A binder to this site had to cover exposed hydrocarbon while also satisfying the charged groups beside it. The target, a regulator of ribonuclease activity B domain-containing protein from Litoreibacter, presented a helix that mixed leucine and valine with glutamate, flanked by a leucine-bearing loop and by strands with backbone groups available for hydrogen bonding.

Target sequence: MILRLLNSIAARFRKPLKLGSPAANKLVLVEIAEQGDDGSEERHVRHFAYPLRGPDAAGKHDAVELFAEAGLDVSDAQYRGGVMGEHYAAVADTEFDQLTDSLRDEFARIGWEYDGWECAVLKR

The starting binder was a nanobody of 123 residues: ELQLVESGGGLVQAGGSLTVSCAASGFTFSDFIMGWSRQAPGKERELVAAISRRGTTIYADTVKGRFTISRDNAKNTLYLQMNSLKPEDTAMYYCAAIDISGGSYARIIKGYWGQGTQVTVSG

Predicted complex (target, then binder):
């Protein structure tokens, strides 16, 4: 009881960041800017998605299709029966934000979670 | 547990200035990227400014030259100095704390917003 109440009070002072939102994407840009990379040149990018309720072989077909229709090269993710999609793109533009926003919504509709993205840092 | 508490919001006239602050606890402040986002009624939340662990900053185009983000790692406090305020700056302002991997690849590990502080610009 007391631990749940303290955790509930603490949770009122923080809310989880939505991975793949435009706001979250700009925070990645701060990290790469620290390394001299403004995100404007194409670089290798990986996107990740996982089923919400354990392995989902039927849903995996739809998940593969979602990444493939977005123009990504699709493979198995390392864990949880997930999928990875990869491509080359600039990460500091509106089209990239539109892609990650769309993927968030599309994976949610099939009971999967879009778990964000990573990019190569192009150091100066 | 990670906590972010914004303060310093209020009512200010257009052309005025205001500083909002974010007190952080429950994590090693100097290891996190920090930022400010804002959300006005009926609009999407947008990132206003962010500051890296070593002080590299970025700003939204709409606030460049008017707003300054800064951090005091000794006090675990993030600041946003807002000058030349406009009615369109009216919004709830949220502190963000971001744990991010850095190296040959960059990825957000986890991140959080605070509860917000209201800034209202009249005129």
């Amino acid at each position: 009881m007391i631990l749940r109440l303290l955790n509930s009070i603490a949770a009122r002072f923080r809310k989880p960041l939505k991975l793949g939102s435009p706001a979250a994407n700009k925070l990645v840009l701060v990290e790469i800017a620290e390394q001299g990379d403004d995100g404007s040149e194409e670089r290798h990018v990986r996107h990740f998605a996982y089923p919400l309720r354990g392995p989902d072989a039927a849903g995996k077909h739809d998940a593969v299709e979602l990444f493939a229709e977005a123009g990504l090269d699709v493979s198995d993710a390392q864990y949880r029966g997930g999928v990875m999609g990869e491509h080359y793109a600039a990460v500091a533009d509106t089209e990239f934000d539109q892609l990650t926003d769309s993927l968030r919504d599309e994976f949610a509709r099939i009971g999967w979670e879009y778990d964000g993205w990573e990019c190569a840092v192009l150091k100066r | 547990e990670l906590q972010l508490v914004e303060s310093g919001g209020g009512l200010v006239q257009a052309g005025g200035s205001l500083t909002v602050s974010c007190a952080a606890s429950g994590f090693t402040f100097s290891d996190f990227i920090m930022g400010w986002s804002r959300q006005a009624p009926g609009k999407e939340r947008e990132l206003v400014a962010a500051i890296s662990r070593r002080g590299t900053t970025i700003y939204a185009d709409t606030v460049k030259g008017r707003f300054t983000i800064s951090r005091d790692n000794a006090k675990n406090t993030l600041y946003l100095q807002m000058n030349s305020l406009k009615p369109e700056d009216t919004a709830m302002y949220y502190c963000a704390a971001i744990d991010i991997s850095g190296g040959s690849y960059a990825r957000i590990i986890k991140g959080y917003w605070g509860q917000g502080t209201q800034v209202t610009v009249s005129g």

All structures and effects on binding described here were computed, not measured. Residues are numbered sequentially along each chain, without an antibody numbering scheme. Every replacement was made in the binder, and each mutant was compared with the working design, the best obtained up to that point.

The predicted affinity of the Ile100→Val mutant was maintained. In CDR3, the third binding loop, isoleucine had rested against Val28 and Glu31 of the target helix. Valine, shorter by one carbon, reached only the glutamate, which suggested that the other contact contributed little. The starting sequence remained the working design.

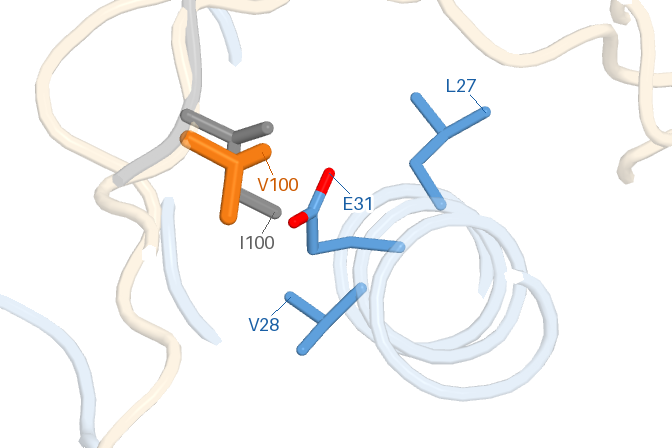
Ile100→Val beside target Leu27, Val28 and Glu31, with the old side chain in gray, the new one in orange and target residues in blue. Each close-up shows one of several predicted models, with close polar atoms joined by dashes; the text goes by what most predictions agree on, which may be fewer bonds.

The modelled affinity conferred by Ile58→Val with Ile108→Leu roughly equalled that of the working design. In CDR2, Val58 still met target Val30. In CDR3, Leu108 kept target Leu17, Leu19 and Ala24 but let go of Val28. These nonpolar patches appeared to tolerate modest changes of shape, and neither replacement was retained.

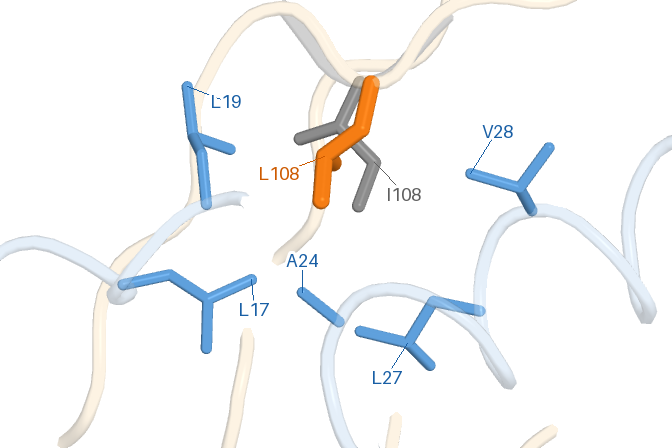
Ile108→Leu among target Leu17, Leu19, Ala24, Leu27 and Val28.

For Thr56→Val with Ile108→Pro, predicted affinity was compromised. Residue 56 in CDR2 left target Glu34 and only grazed Ala33. Proline kept target Val28 but exchanged Leu17, Leu19 and Ala24 for Trp117. The binder shifted, and its Arg53 moved its salt bridge from target Glu31 to Glu34. The loss could not be assigned to either replacement, and the pair was discarded.

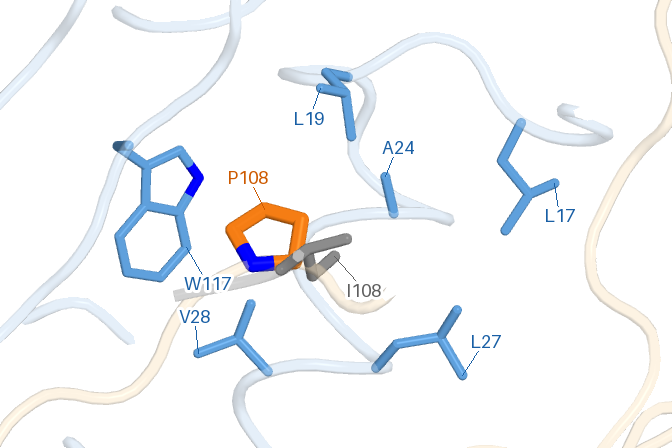
Ile108→Pro with target Leu17, Leu19, Ala24, Val28 and Trp117.

Ile98→Asn with Gly103→His, both in CDR3, left the nanobody a weaker predicted binder. Ile98 had lain against target Leu17 and Leu27, whereas asparagine held only the latter. His103, like the glycine before it, scarcely reached the target. Placing an amide among leucines was a plausible cost, although the histidine could not be excluded. Both were dropped.

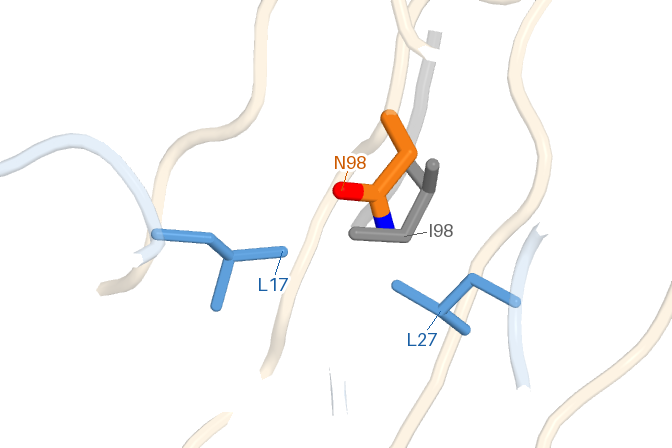
Ile98→Asn beside target Leu17 and Leu27.

The computed affinity of the Arg54→Gly mutant increased. This CDR2 arginine had formed a salt bridge with target Glu34, which glycine hardly touched. However, binder Thr56 gained a hydrogen bond to that glutamate, and the backbone of binder Leu2 gained one to target Arg14. An exposed salt bridge often yields little net energy, and glycine may have let the loop settle more favorably. This mutant became the working design.

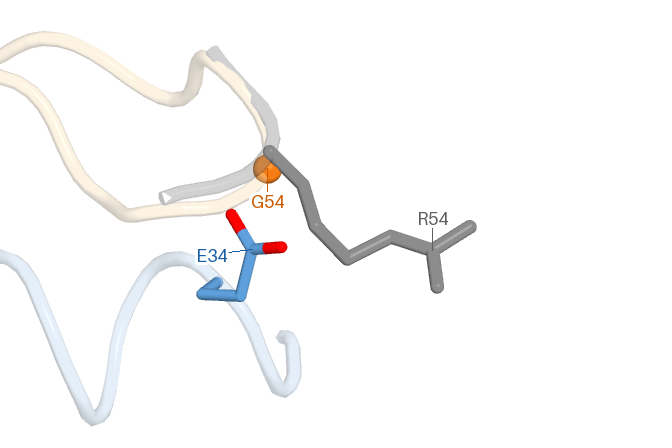
Arg54→Gly beside target Glu34.

The affinity expected from Ser104→Asn matched that of the working design, and the replacement was not adopted. Either residue at this CDR3 position made a backbone hydrogen bond to the backbone of target Val121. Such a bond needs no side-chain atoms, which probably explained the tolerance.

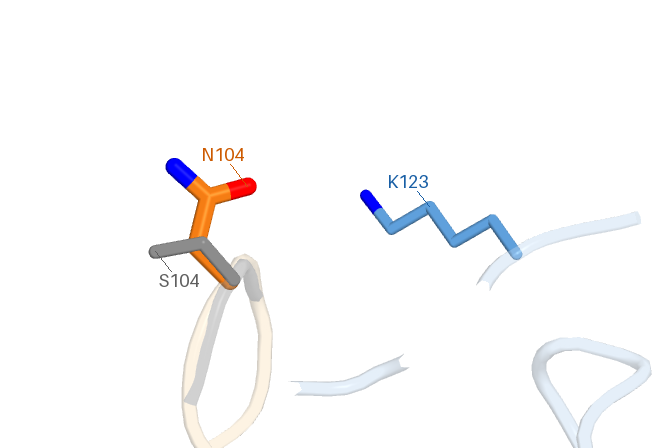
Ser104→Asn near target Lys123.

For Ile33→Val with Ile108→Pro, predicted affinity was improved. In CDR1, Val33 kept target Glu31 and traded Val30 for Leu27. Pro108 gave up target Ala24 but held Leu19 and Val28, while binder Arg53 and Thr56 gained backbone hydrogen bonds to target Glu31 and Glu34, respectively. Proline had now appeared in both a weaker and a stronger predicted binder, so its effect may have depended on its neighbors. Both replacements were carried forward.

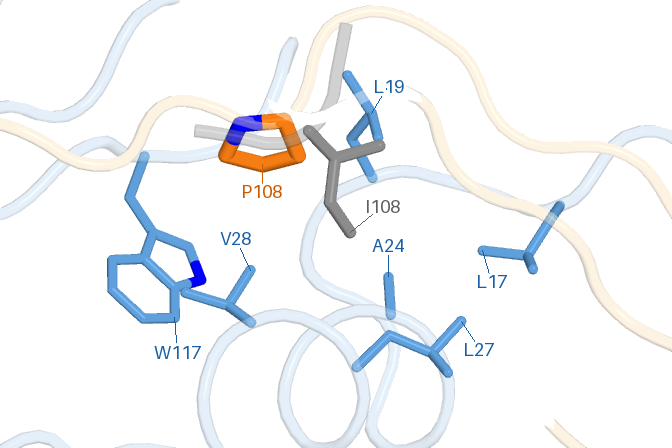
Ile108→Pro among target Leu19, Ala24, Leu27 and Val28.

Gly54→Asp with Gly111→Ile made the nanobody a far weaker binder in the prediction. Asp54 found no stable partner, perhaps because target Glu34 repelled it. In CDR3, residue 111 lost its main-chain hydrogen bond with target Leu17 and leaned on Phe13 instead. The binder moved, and its Ser52, Arg53 and Thr56 lost hydrogen bonds to the helix. Either charge or bulk could have been responsible, and both glycines stayed.

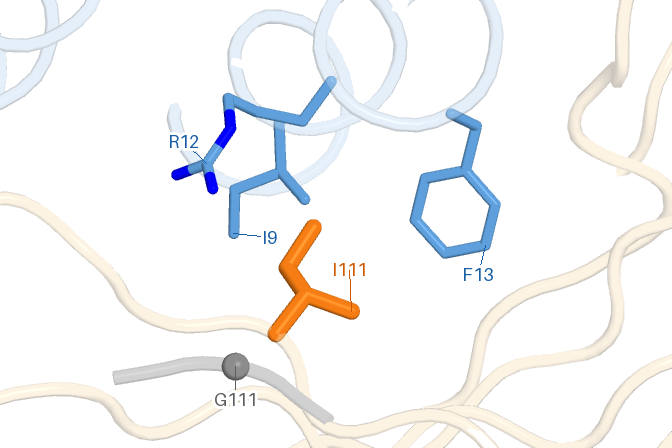
Gly111→Ile near target Ile9, Arg12 and Phe13, with the old binder laid onto the new pose.

The Ile51→Val, Ile109→Leu mutant maintained its modelled affinity. Before and after, residue 51 in CDR2 merely brushed target Val30, and residue 109 in CDR3 did the same to target Leu19. Conservative changes at such marginal contacts presumably had little to act on. The working design stood.

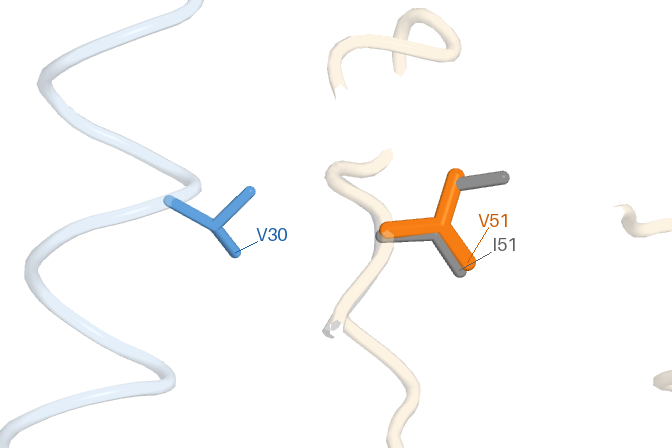
Ile51→Val near target Val30.

The predicted affinity conferred by Ala50→Val with Thr56→Lys trailed that of the working design. Val50 in CDR2 added target Leu27 to its contact with Val30. Lys56 still lay along target Ala33 and Glu34, but it lost threonine's hydrogen bonds and formed no salt bridge. Binder Leu47 also lost target Leu27, so valine may simply have displaced an existing contact. The pair was rejected.

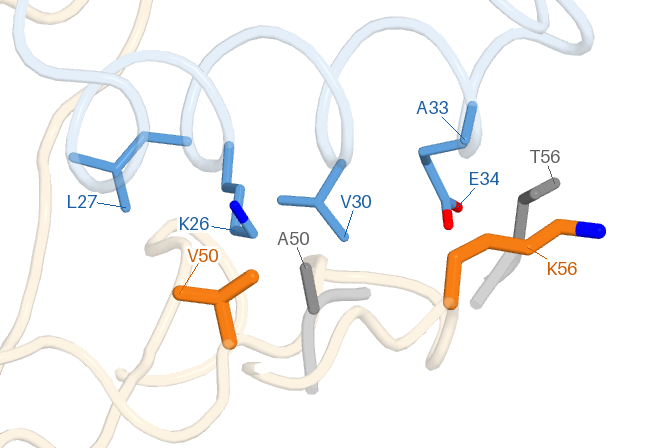
Thr56→Lys and Ala50→Val along target Lys26, Leu27, Val30, Ala33 and Glu34.

With Ser52→Arg and Ala106→Ile, computed affinity was severely compromised. In CDR2, Arg52 replaced serine's hydrogen bond to target Glu34 with salt bridges to Glu31 and Glu34. In CDR3, Ile106 kept the backbone bond to target Cys119 and added contacts with Glu31, Ile32 and Val121. Yet binder Val33 and the Arg53 backbone both lost hold of target Glu31. The added bulk may have disturbed a close fit, and neither replacement was kept.

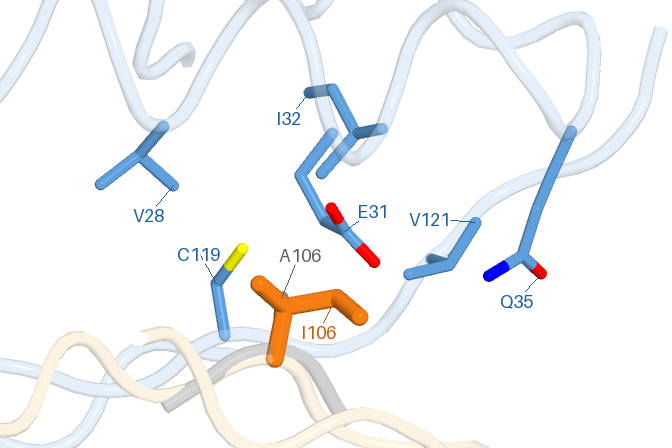
Ala106→Ile among target Val28, Glu31, Ile32, Gln35, Cys119 and Val121.

Gly35→Asn with Thr56→Val left a much weaker predicted binder and was set aside. Gly35 in CDR1 had hardly met target Leu27, but asparagine pressed against it, and binder Val33 and Leu47 both lost that leucine. Val56 lost its hydrogen bonds to target Glu34 and its contact with Ala33. A polar group intruding on a nonpolar cluster offered one explanation, though this mutant did not separate the replacements.

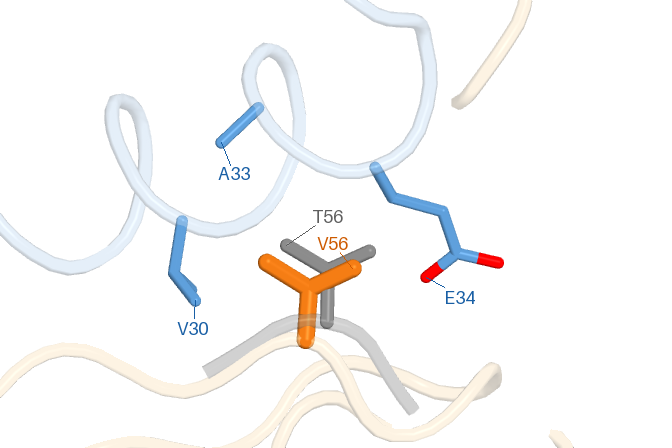
Thr56→Val beside target Val30, Ala33 and Glu34.

The expected affinity of the Thr56→Val, Ile58→Leu mutant was maintained, and the working design did not change. Val56 again gave up the hydrogen bonds to target Glu34, although the backbone of binder Gly54 supplied a new one. Leu58 kept target Val30 and lost Lys26. Because valine was tolerated here, Asn35 became the likelier cause of the preceding loss.

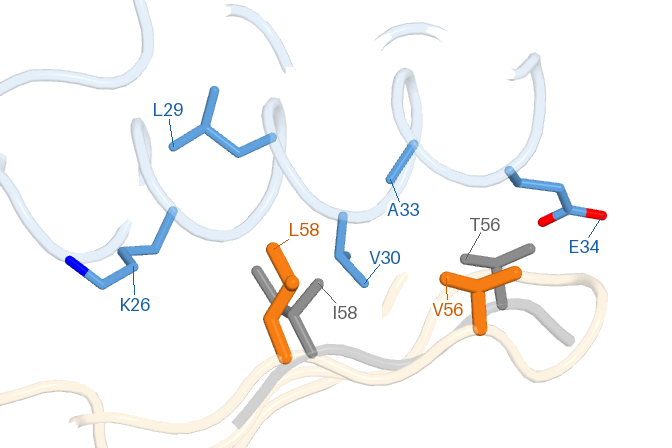
Thr56→Val and Ile58→Leu along target Lys26, Leu29, Val30, Ala33 and Glu34.

The modelled affinity conferred by Ser52→Arg alone about equalled that of the working design, so serine stayed. Arginine lacked serine's hydrogen bond to target Glu34 and formed a salt bridge with Glu31, but binder Arg53 lost its own bridge to that residue. One ion pair had apparently replaced another. This result implicated Ile106, alone or together with Arg52, in the earlier severe loss.

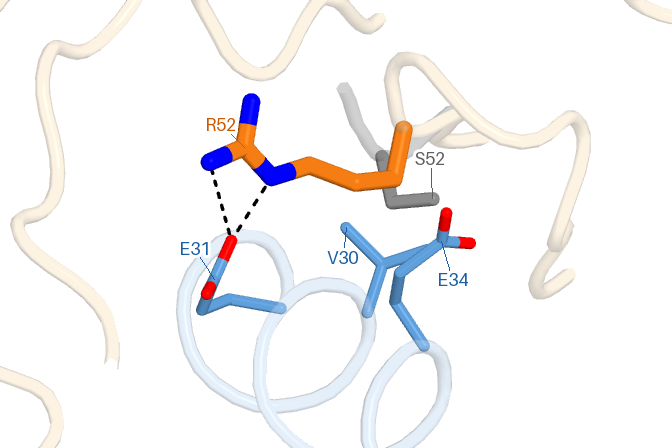
Ser52→Arg beside target Val30, Glu31 and Glu34.

For Gly102→Val with Ser104→Asn, predicted affinity was improved. Gly102 in CDR3 had made no lasting contact, whereas valine rested on target Glu31 and Gln35, polar residues whose methylene groups also offer nonpolar surface. Asn104 preserved the backbone bond to target Val121. Since asparagine alone had been neutral in an earlier design, valine probably supplied the gain. Both entered the working design.

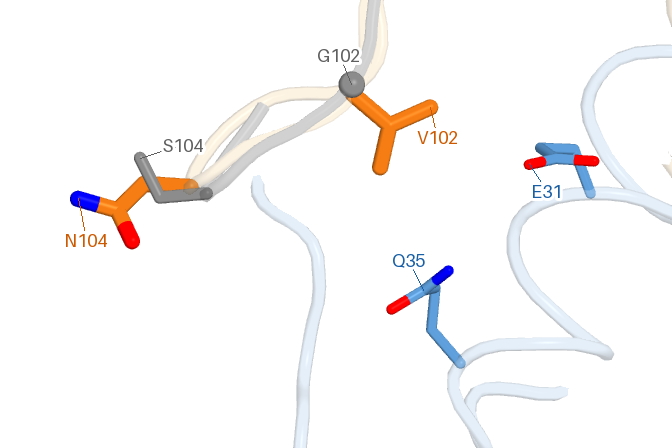
Ser104→Asn and Gly102→Val with target Glu31 and Gln35.

Ala96→Leu with Arg107→His, both in CDR3, left an equally good predicted binder. Leu96 settled on target Leu27, which alanine had scarcely reached. His107 hydrogen-bonded to target Glu118 but surrendered arginine's contact with Phe48 and its salt bridge to Asp115. Gains and losses may have cancelled, and the pair was not taken forward.

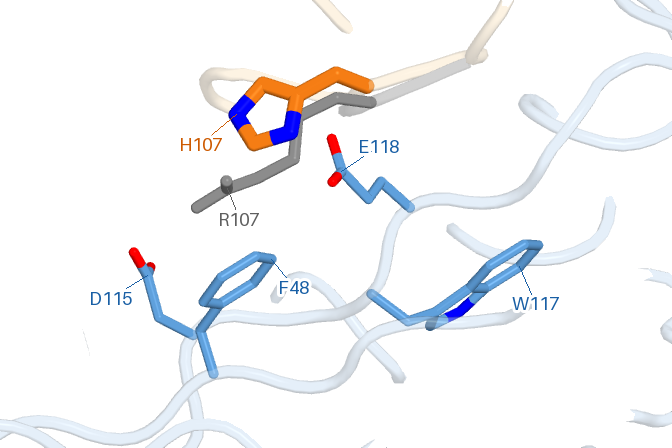
Arg107→His among target Phe48, Asp115, Trp117 and Glu118.

The computed affinity of the Ser52→Asn mutant decreased. Asparagine kept a hydrogen bond to target Glu34 and added one to the backbone of Val30. However, binder Arg53 lost its packing and backbone bond with target Glu31, and binder Thr56 lost target Ala33. Size alone could not explain the result, since the larger arginine had been tolerated, perhaps because its charge compensated. Serine was retained.

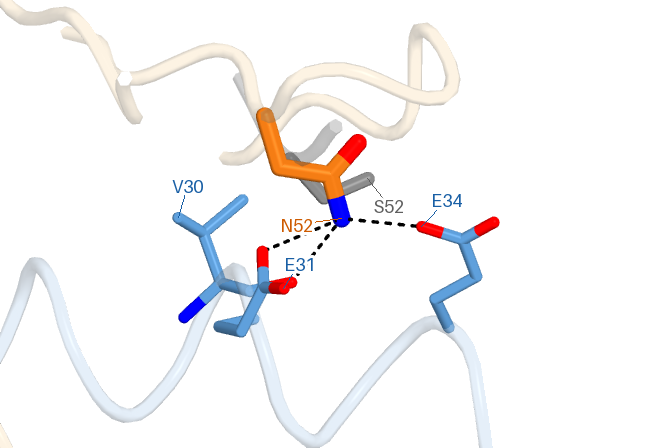
Ser52→Asn beside target Val30, Glu31 and Glu34.

The predicted affinity conferred by Ile109→Leu was level with that of the working design. Both isomers only skimmed target Leu19, and a regained contact between binder Ile58 and target Lys26 brought no evident benefit. Isoleucine stayed.

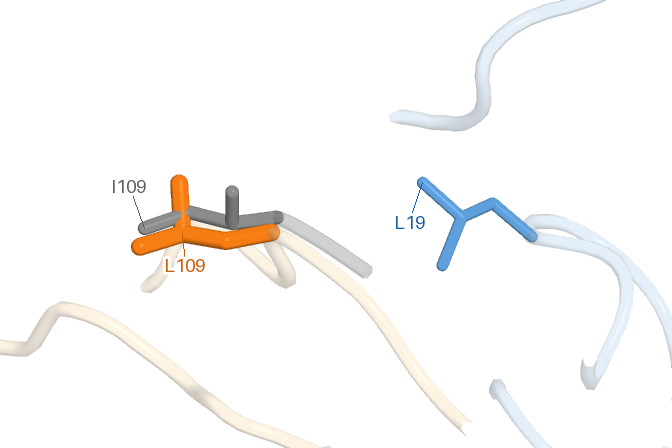
Ile109→Leu near target Leu19.

The best design overall carried Ile33→Val, Arg54→Gly, Gly102→Val, Ser104→Asn and Ile108→Pro. It was predicted to bind far better than the starting nanobody, and its interface was modelled with confidence.

Final sequence: ELQLVESGGGLVQAGGSLTVSCAASGFTFSDFVMGWSRQAPGKERELVAAISRGGTTIYADTVKGRFTISRDNAKNTLYLQMNSLKPEDTAMYYCAAIDISVGNYARPIKGYWGQGTQVTVSG

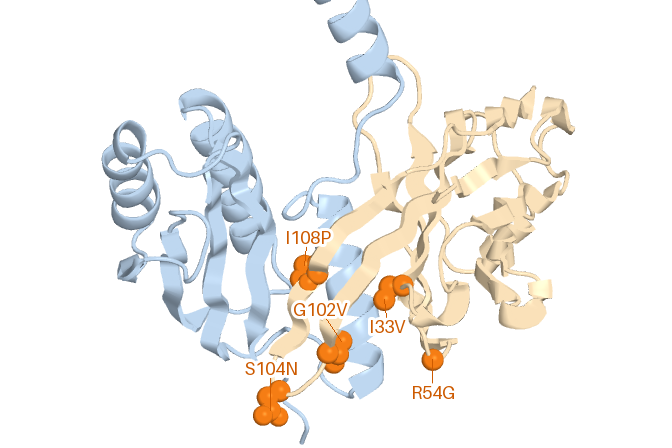
The whole final complex, with the target in pale blue, the binder in pale orange and the side chains that differ from the start as orange spheres.

Taken together, the predictions favored compact nonpolar side chains along the target helix. Binder Val33, Leu47 and Ile98 surrounded target Leu27, binder Ala50 and Ile58 covered target Val30, and binder Ile100 and Pro108 met target Val28. Binder Val102 extended this cover to target Glu31 and Gln35. Target Glu31 and Glu34 found polar partners in binder Arg53 and the small hydroxyl residues Ser52 and Thr56, with glycine preferred to arginine at binder position 54.

Beyond the helix, the favored design paired the backbones of binder Asn104 and Ala106 with target Val121 and Cys119. It set the aromatic Tyr105 against target His44 and Arg46, the cationic Arg107 against target Asp115, and the framework Trp113 against target Leu17. The predictions argued against asparagine at binder position 52 and, on the less direct evidence of paired replacements, against amides at 35 and 98, an acid at 54, bulk at 106 and 111, and Val50 combined with Lys56. Added contacts were no guarantee of higher predicted affinity, particularly when they cost neighboring residues their hold on the helix.